# Side chain by side chain: a minibinder for an Enterobacterales lipoprotein

The target is a putative lipoprotein from Enterobacterales.

Target sequence: MKRTPVMLLLAAALSGCAGAPEYTKVVAAPAPPGYAGIWTSTTPQKALISPEAVASLIISRSGTTLDCRSWQRTIIRPGKLTARDARLYNINEKNELSALRLDRDVLHYGNLTLQRSASPTAQCQPFISGQGDNWVFSAAAPTAKVPGSGAHKKTGVVR

Starting minibinder sequence: AEDDLTKEEILQLMSQVYDQMEAYQQYYERRQREAAEQGAAGMTPQEQEELRQEYERDMRQLREILARLQRLYARQ

Co-folded model of the target and the binder:
């Protein structure tokens, strides 16, 4: 207990004043029970830019995440689980927080409602490696086009 | 459906469109840099032109969606 009692007080005060989280400084919180998995939209929703759009959130056991949005192109955005004020959030690279709440097999992710899926969509698969809930995600990247996964994949699905 | 959106929901959709435009622009610029660095080993001239046309078409669609959202926002 040498001598950084003043530093400890300052650190505590700074922690109490941290109102705006920073993605780069967040250490991913491990996924709570039931949260790890592949979560995908199965119906059109108002929070998606098109009726044909599909959103997925992939949550690893360690609390790293991948937001994967597929429309005409697939957009990925890495994230981390983090807790604030007794609530669970995903924070992305732009410091945007989206609340997470699990209700049985439905994940509420911001304004989206997602269902558990056994596998990633074909469009999201290239950005995900690993097995089980120990996925490793690609770094944030511009739109990637997956060969053979074009708009025709939705021909058999009721909108 | 779009007519039922609140101002906040419209802003969130506009933010998603801007994010997609930014990510795609960064992707396109990266692919152009990689092609320039690799010369003939990177992309053929035909492949470069196809990438450019695809980029311009998709960005035009995103701008059209954004313009529609901006009109919806102004009506609220």
């Amino acid at each position: 207990m040498k001598r950084t009692p003043v530093m400890l007080l300052l650190a505590a005060a700074l922690s109490g004043c941290a109102g705006a989280p920073e993605y780069t400084k967040v250490v991913a919180a491990p996924a709570p029970p039931g949260y790890a998995g592949i979560w995908t939209s199965t119906t059109p929703q108002k929070a998606l830019i098109s009726p044909e759009a599909v959103a997925s959130l992939i949550i690893s056991r360690s609390g790293t995440t991948l937001d994967c949005r597929s429309w005409q192109r697939t957009i990925i955005r890495p994230g981390k689980l983090t807790a604030r004020d007794a609530r669970l959030y995903n924070i992305n690279e732009k410091n945007e927080l989206s609340a997470l709440r699990l209700d049985r097999d439905v994940l509420h992710y911001g304004n989206l409602t997602l269902q558990r899926s056994a596998s990633p969509t074909a469009q999201c698969q290239p950005f995900i490696s690993g097995q089980g809930d120990n996925w490793v995600f690609s770094a944030a990247a511009p739109t990637a086009k997956v060969p053979g996964s074009g708009a025709h994949k939705k021909t058999g699905v009721v909108r | 459906a779009e007519d039922d959106l609140t101002k906040e929901e419209i802003l969130q959709l506009m933010s998603q469109v801007y994010d997609q435009m930014e990510a795609y622009q960064q992707y396109y610029e990266r692919r152009q840099r990689e092609a320039a660095e690799q010369g003939a080993a990177g992309m053929t001239p035909q492949e470069q032109e196809e990438l450019r046309q695809e980029y311009e078409r998709d960005m035009r669609q995103l701008r059209e969606i954004l313009a529609r959202l901006q009109r919806l926002y102004a009506r609220q």

All structures and binding outcomes here are computational predictions, and none has been measured.

## Helix 1 beside the target's R69 and R73

Round 1 changes the binder's Q to H at position 16, in helix 1. The glutamine rests against the target's I49 and hydrogen bonds to R69 and the backbone of A47. Predicted affinity stays about level, so the starting design remains the running best. In a shifted pose, H16 gives up A47 and I49 but keeps the hydrogen bond to target R69 and lies against R69 and R77. The new contacts may make up for those lost.

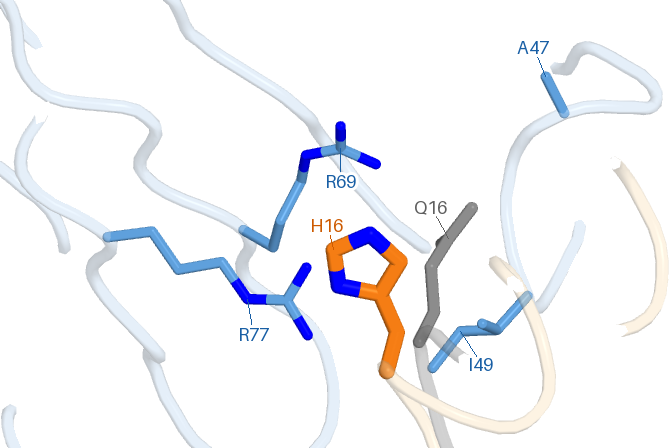
Q to H at position 16, with the old side chain in gray, the new one in orange and target residues A47, I49, R69 and R77 in blue. Throughout, dashed lines are the polar contacts of just the one model drawn; the description keeps to bonds found in a majority of the models.

Round 2 tries Y to D at position 27, farther along helix 1, where the tyrosine leans on the target's P142 and T143. Predicted affinity increases, and this becomes the running best. D27 forms a salt bridge with target R73, while the binder's Y24 moves its hydrogen bond from R73 to Q72 and settles against Q72 and I75. Pairing a negative charge with the arginine is probably worth more than the lost ring contacts.

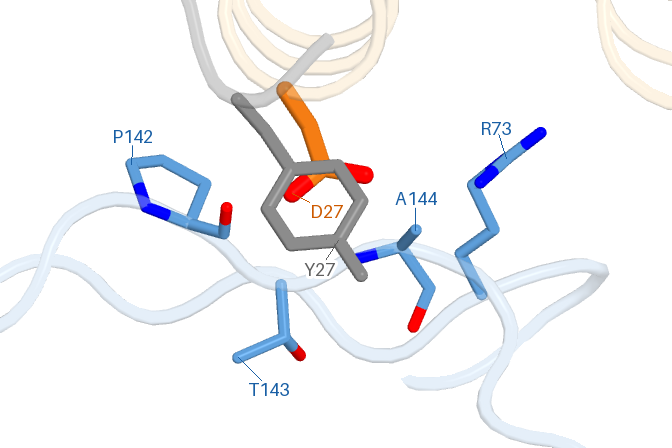
Y to D at position 27, with target residues R73, P142, T143 and A144.

## The binder's N-terminal loop

Round 3 makes the change D to L at position 4, a loop residue that only grazes the target's K46. The variant is expected to bind about as well as the running best and is set aside. L4 also just brushes K46, and the binder's E54 loses its packing against target K145. Such a glancing contact seems to favor neither charge nor hydrophobic bulk.

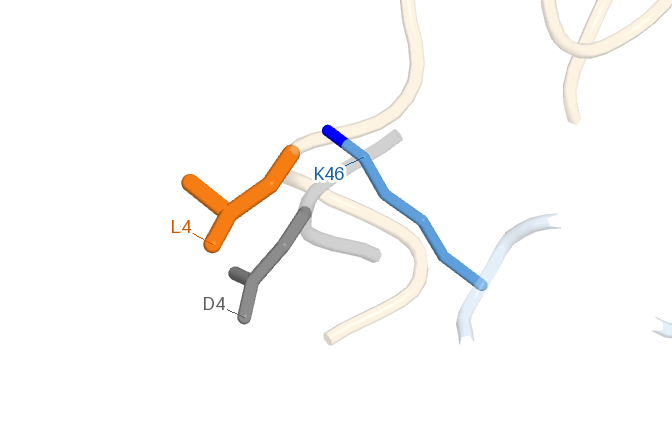
D to L at position 4, with target residue K46.

In round 4 the change is A to Q at position 1, where the alanine has no lasting contact with the target. Predicted affinity is essentially unchanged, and the alanine stays. Glutamine finds no steady partner either, probably because the chain's tip lies outside the interface.

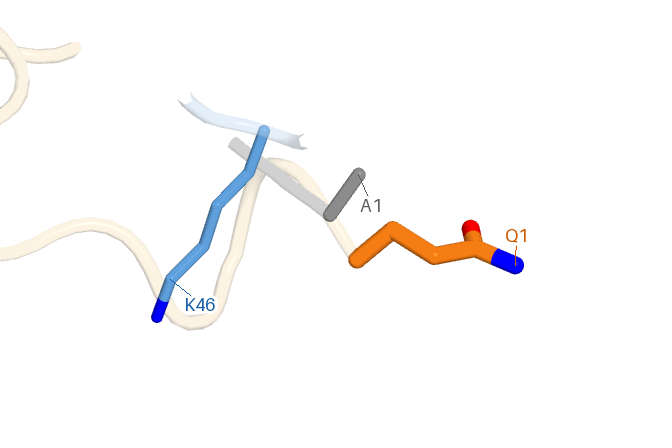
A to Q at position 1, with target residue K46.

Round 5 takes the same unengaged alanine and changes A to I at position 1. The result is expected to be neither stronger nor weaker, so the running best stands. The larger, hydrophobic side chain just reaches the target's I49, apparently too lightly to matter.

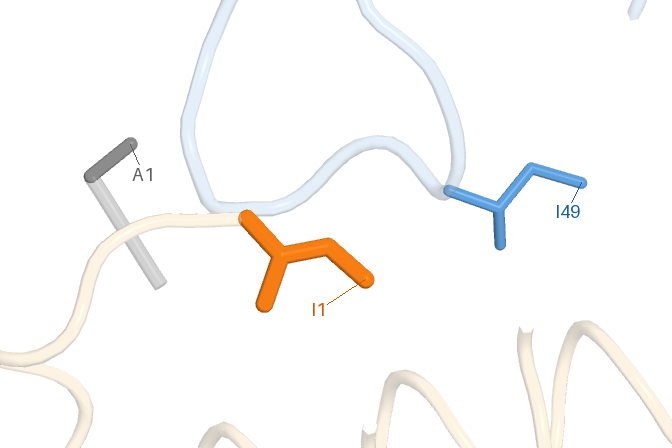
A to I at position 1, with target residue I49 and the old binder overlaid on the new pose.

## Around the target's K94 and K46

Round 6 changes D to E at position 19 in helix 1. The aspartate forms a salt bridge with the target's K94 and sits near E96, another negative charge. Predicted affinity decreases, and D19 is kept. The glutamate pairs with target R77 instead, still close to E96, and the pose shifts. Since the charge is the same, the extra length is the likely problem.

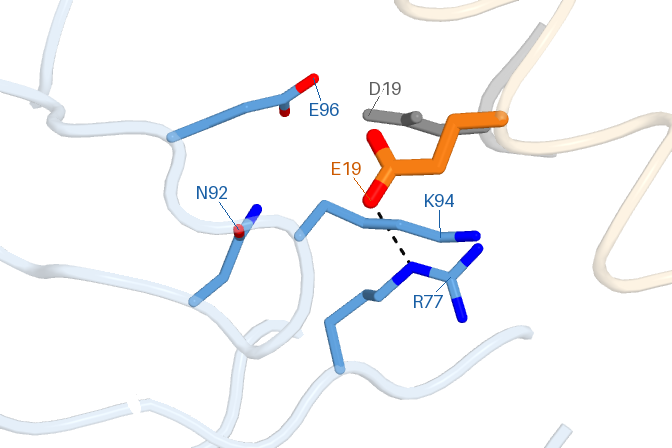
D to E at position 19, with target residues R77, N92, K94 and E96 and the old binder overlaid on the new pose.

Round 7 tries L to M at position 5, where the binder's loop lies against the target's K46. There is no clear change in predicted affinity, and the leucine remains. Methionine only skims K46, and packing is also lost between binder Q16 and target I49 and between binder E54 and target K145. These contacts appear to contribute little here.

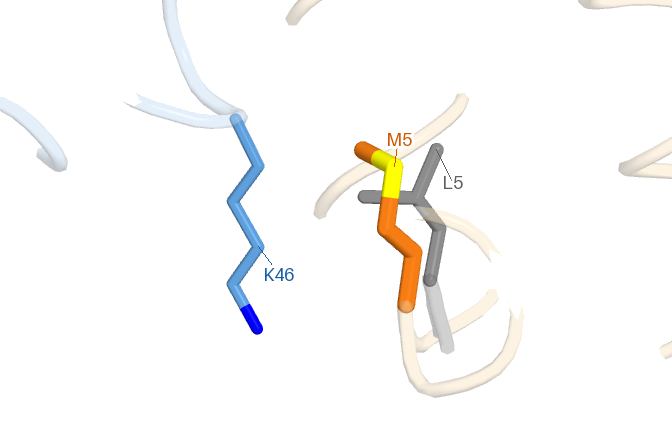
L to M at position 5, with target residue K46.

Round 8 revisits that leucine beside target K46, with L to F at position 5. This variant is expected to be a comparable binder and is not carried forward. The ring keeps the packing against K46, and the binder's D4 gains a backbone hydrogen bond with that lysine. The site seems to accept hydrophobic side chains of several shapes.

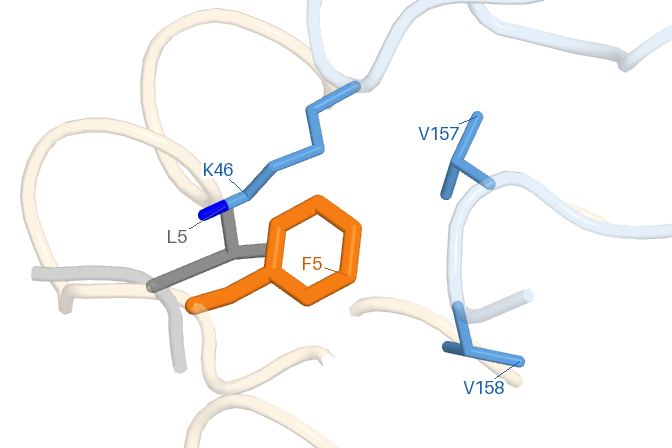
L to F at position 5, with target residues K46, V157 and V158.

Round 9 changes E to Y at position 22, a helix 1 glutamate that forms a salt bridge with the target's K94. The design is expected to be a weaker binder, so the change is dropped. Y22 has no stable target contact, and the binder's Y24 loses its hydrogen bond to Q72 and its packing on I75, although Q20 now meets I75. Losing the charge pair plausibly explains part of the decline.

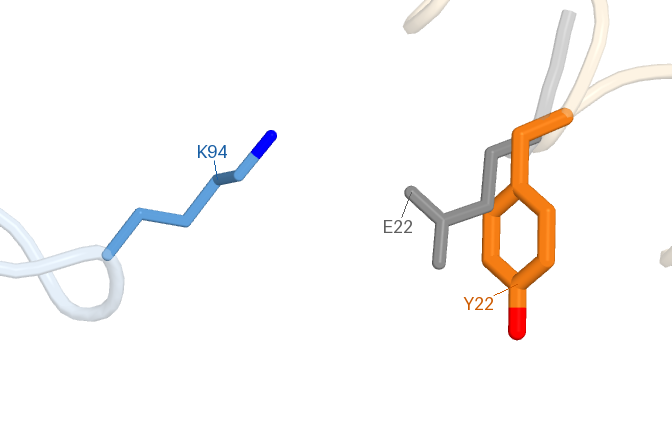
E to Y at position 22, with target residue K94.

## The middle of helix 1

Round 10 introduces Q to I at position 16, replacing the glutamine that touches target I49 and hydrogen bonds to R69 and the A47 backbone. Predicted affinity decreases sharply, and the running best keeps Q16. The variant cannot be placed reliably on the target, so its contacts are unknown. Histidine is tolerated here, which suggests that the site needs a side chain able to hydrogen bond, as isoleucine's cannot.

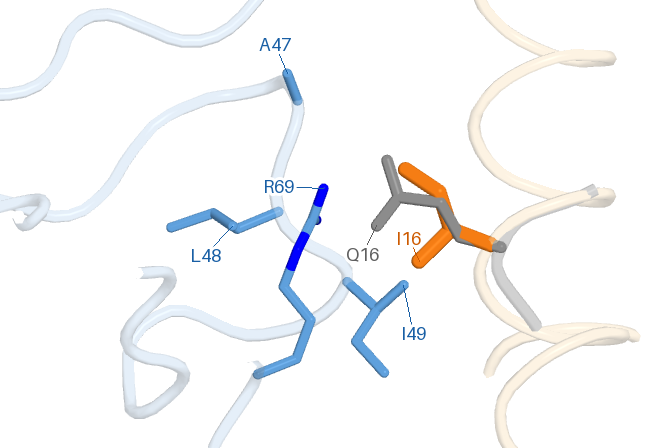
Q to I at position 16, with target residues A47, L48, I49 and R69 and the variant overlaid on the earlier design's pose.

Round 11 tries A to I at position 23, where the alanine sits against the target's I75. Predicted affinity holds roughly steady, leaving the running best as it is. I23 keeps the I75 contact and also reaches target P142. This pose seems to have room for a larger side chain without rewarding it.

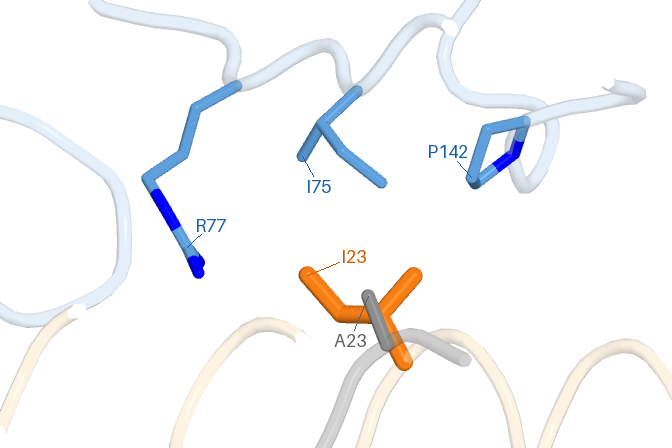
A to I at position 23, with target residues I75, R77 and P142.

Round 12 changes Y to V at position 24. The tyrosine lies across the target's Q72, R73 and I75 and hydrogen bonds to Q72. The variant is expected to be a much stronger binder and becomes the running best, with D27 retained.

V24 touches only R73, but the pose shifts. The binder's Q20 now nestles against target W71 and I75 and hydrogen bonds to the backbone of R73. Binder D19 is no longer close to the like charge of target E96, while binder E22 loses its salt bridge to K94. Removing the bulky ring probably lets the helix seat better, so the benefit may come through neighboring residues.

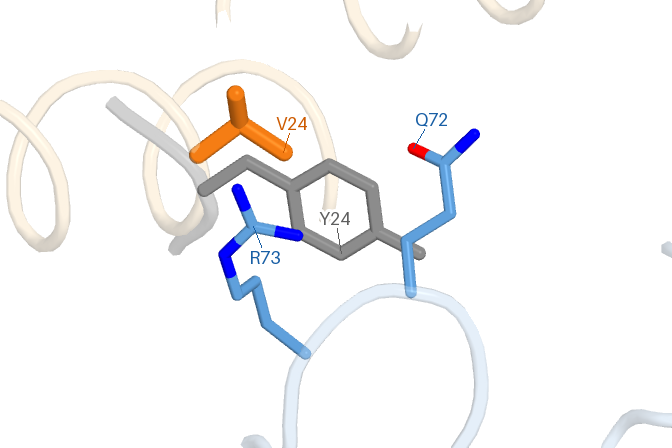
Y to V at position 24, with target residues Q72 and R73 and the old binder overlaid on the new pose.

Round 13 makes the change E to V at position 22, where the glutamate now has no steady partner on the target. Predicted affinity is about the same, and E22 stays. The pose shifts, but valine finds no partner either. Together with round 9, this suggests that the glutamate matters only when it can reach a positive charge.

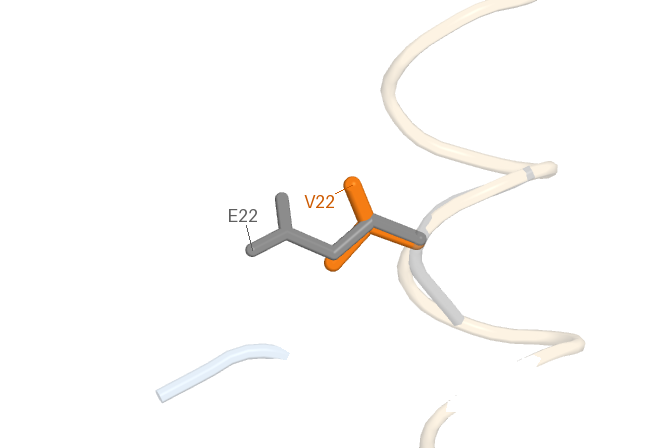
E to V at position 22, with the old binder overlaid on the new pose and no target residue near enough to draw.

Round 14 repeats A to I at position 23, with the alanine now touching both R73 and I75 of the target. Predicted affinity decreases steeply, and the alanine is retained. I23 touches the same residues, but the pose moves and binder D27 loses its packing against R73. The seating that comes with V24 probably leaves no space for the bulk tolerated in round 11. A change that is harmless in one background can be costly in another.

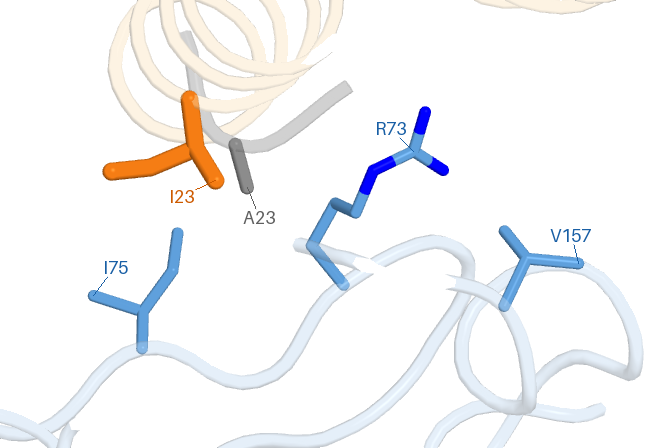
A to I at position 23, with target residues R73, I75 and V157.

## Charges facing the target's R73 and R77

Round 15 turns to helix 2, with D to R at position 58. The aspartate forms a salt bridge with target R73 and meets Q72 through packing and a backbone hydrogen bond. A weaker binder is expected, so D58 remains. R58 still touches Q72 but puts a positive charge beside R73, and binder V24 loses its contact with that arginine. Turning attraction into repulsion is the likely cost.

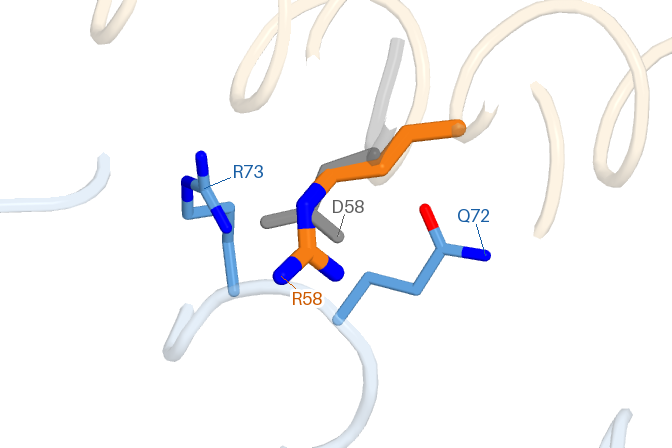
D to R at position 58, with target residues Q72 and R73.

Round 16 changes D to W at position 19, where the helix 1 aspartate now forms salt bridges with the target's R77 and K94. Predicted affinity decreases, and the change is not kept. Tryptophan spreads over target D67, R69, I75, R77 and E96, and binder E22 picks up a salt bridge to R77. Broad contact with this largely charged patch apparently cannot replace a short, well-placed acid, a reading that also fits the glutamate in round 6.

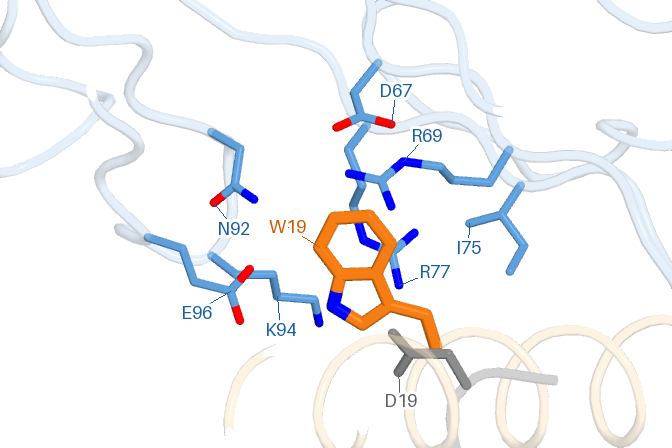
D to W at position 19, with target residues D67, R69, I75, R77, N92, K94 and E96.

## Helix 2 at the target's W71 and Q72

Round 17 tries L to N at position 62, where the leucine rests on the target's W71 and Q72. Predicted affinity increases, making this the running best. N62 keeps the contact with W71 and adds a hydrogen bond to Q72. An amide probably suits this spot because it can lie against the ring while also pairing with the polar glutamine.

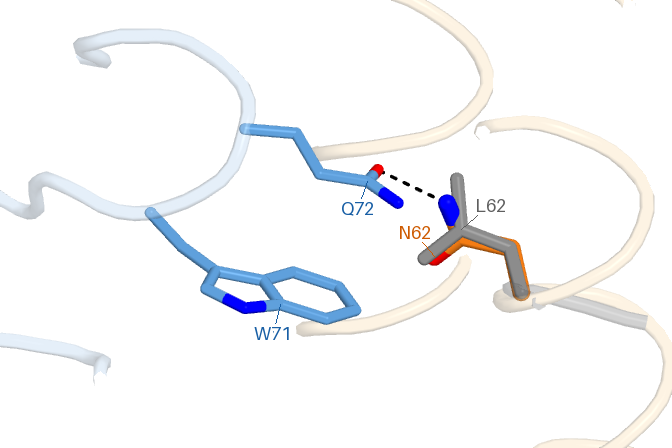
L to N at position 62, with target residues W71 and Q72 and the old binder overlaid on the new pose.

## The whole interface

The best design overall combines Y to D at position 27, Y to V at position 24 and L to N at position 62. It is expected to be a much stronger binder than the start, and its interface is predicted with confidence.

Final sequence: AEDDLTKEEILQLMSQVYDQMEAVQQDYERRQREAAEQGAAGMTPQEQEELRQEYERDMRQNREILARLQRLYARQ

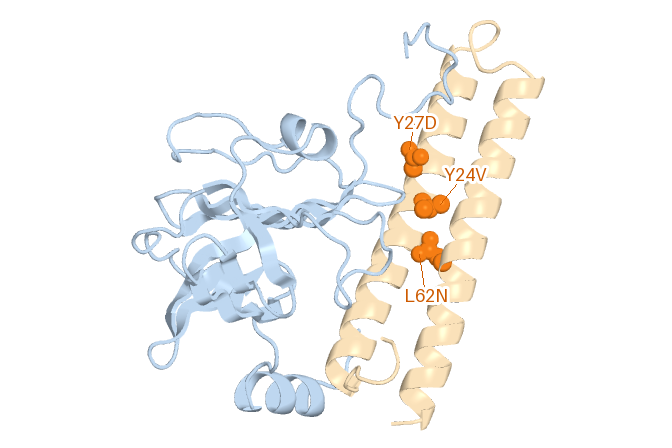
The final complex, with the target in pale blue, the binder in pale orange and the side chains that differ from the start as orange spheres.

The predictions favor a binder that fits closely around the target's loop from W71 to R73. Acidic side chains suit R73, which pairs with the binder's D27, E54 and D58. Beside them, a compact valine at position 24 and a small alanine at 23 appear to let Q20 reach the loop's backbone. On helix 2, the amides Q61 and N62 lie against target W71 and hydrogen bond to Q72, while I65 adds hydrophobic contact with W71.

Earlier in helix 1, the predictions favor a short acid at position 19, facing target R77 and K94, and a hydrogen bonding side chain at 16, where glutamine ends up engaging the backbone of target A47 and I49. The binder's L13 covers target A47 to I49, though like Q20, E54, Q61 and I65 it is never varied. Loop positions 1, 4 and 5 show little preference among the residues tried, and an acid at 22 seems to count only in poses that give it a partner.

The choices to avoid, by these predictions, are isoleucine at 16, a longer or bulkier residue at 19, tyrosine at 24 or 27, a positive charge at 58, and added bulk at 23 once valine occupies position 24.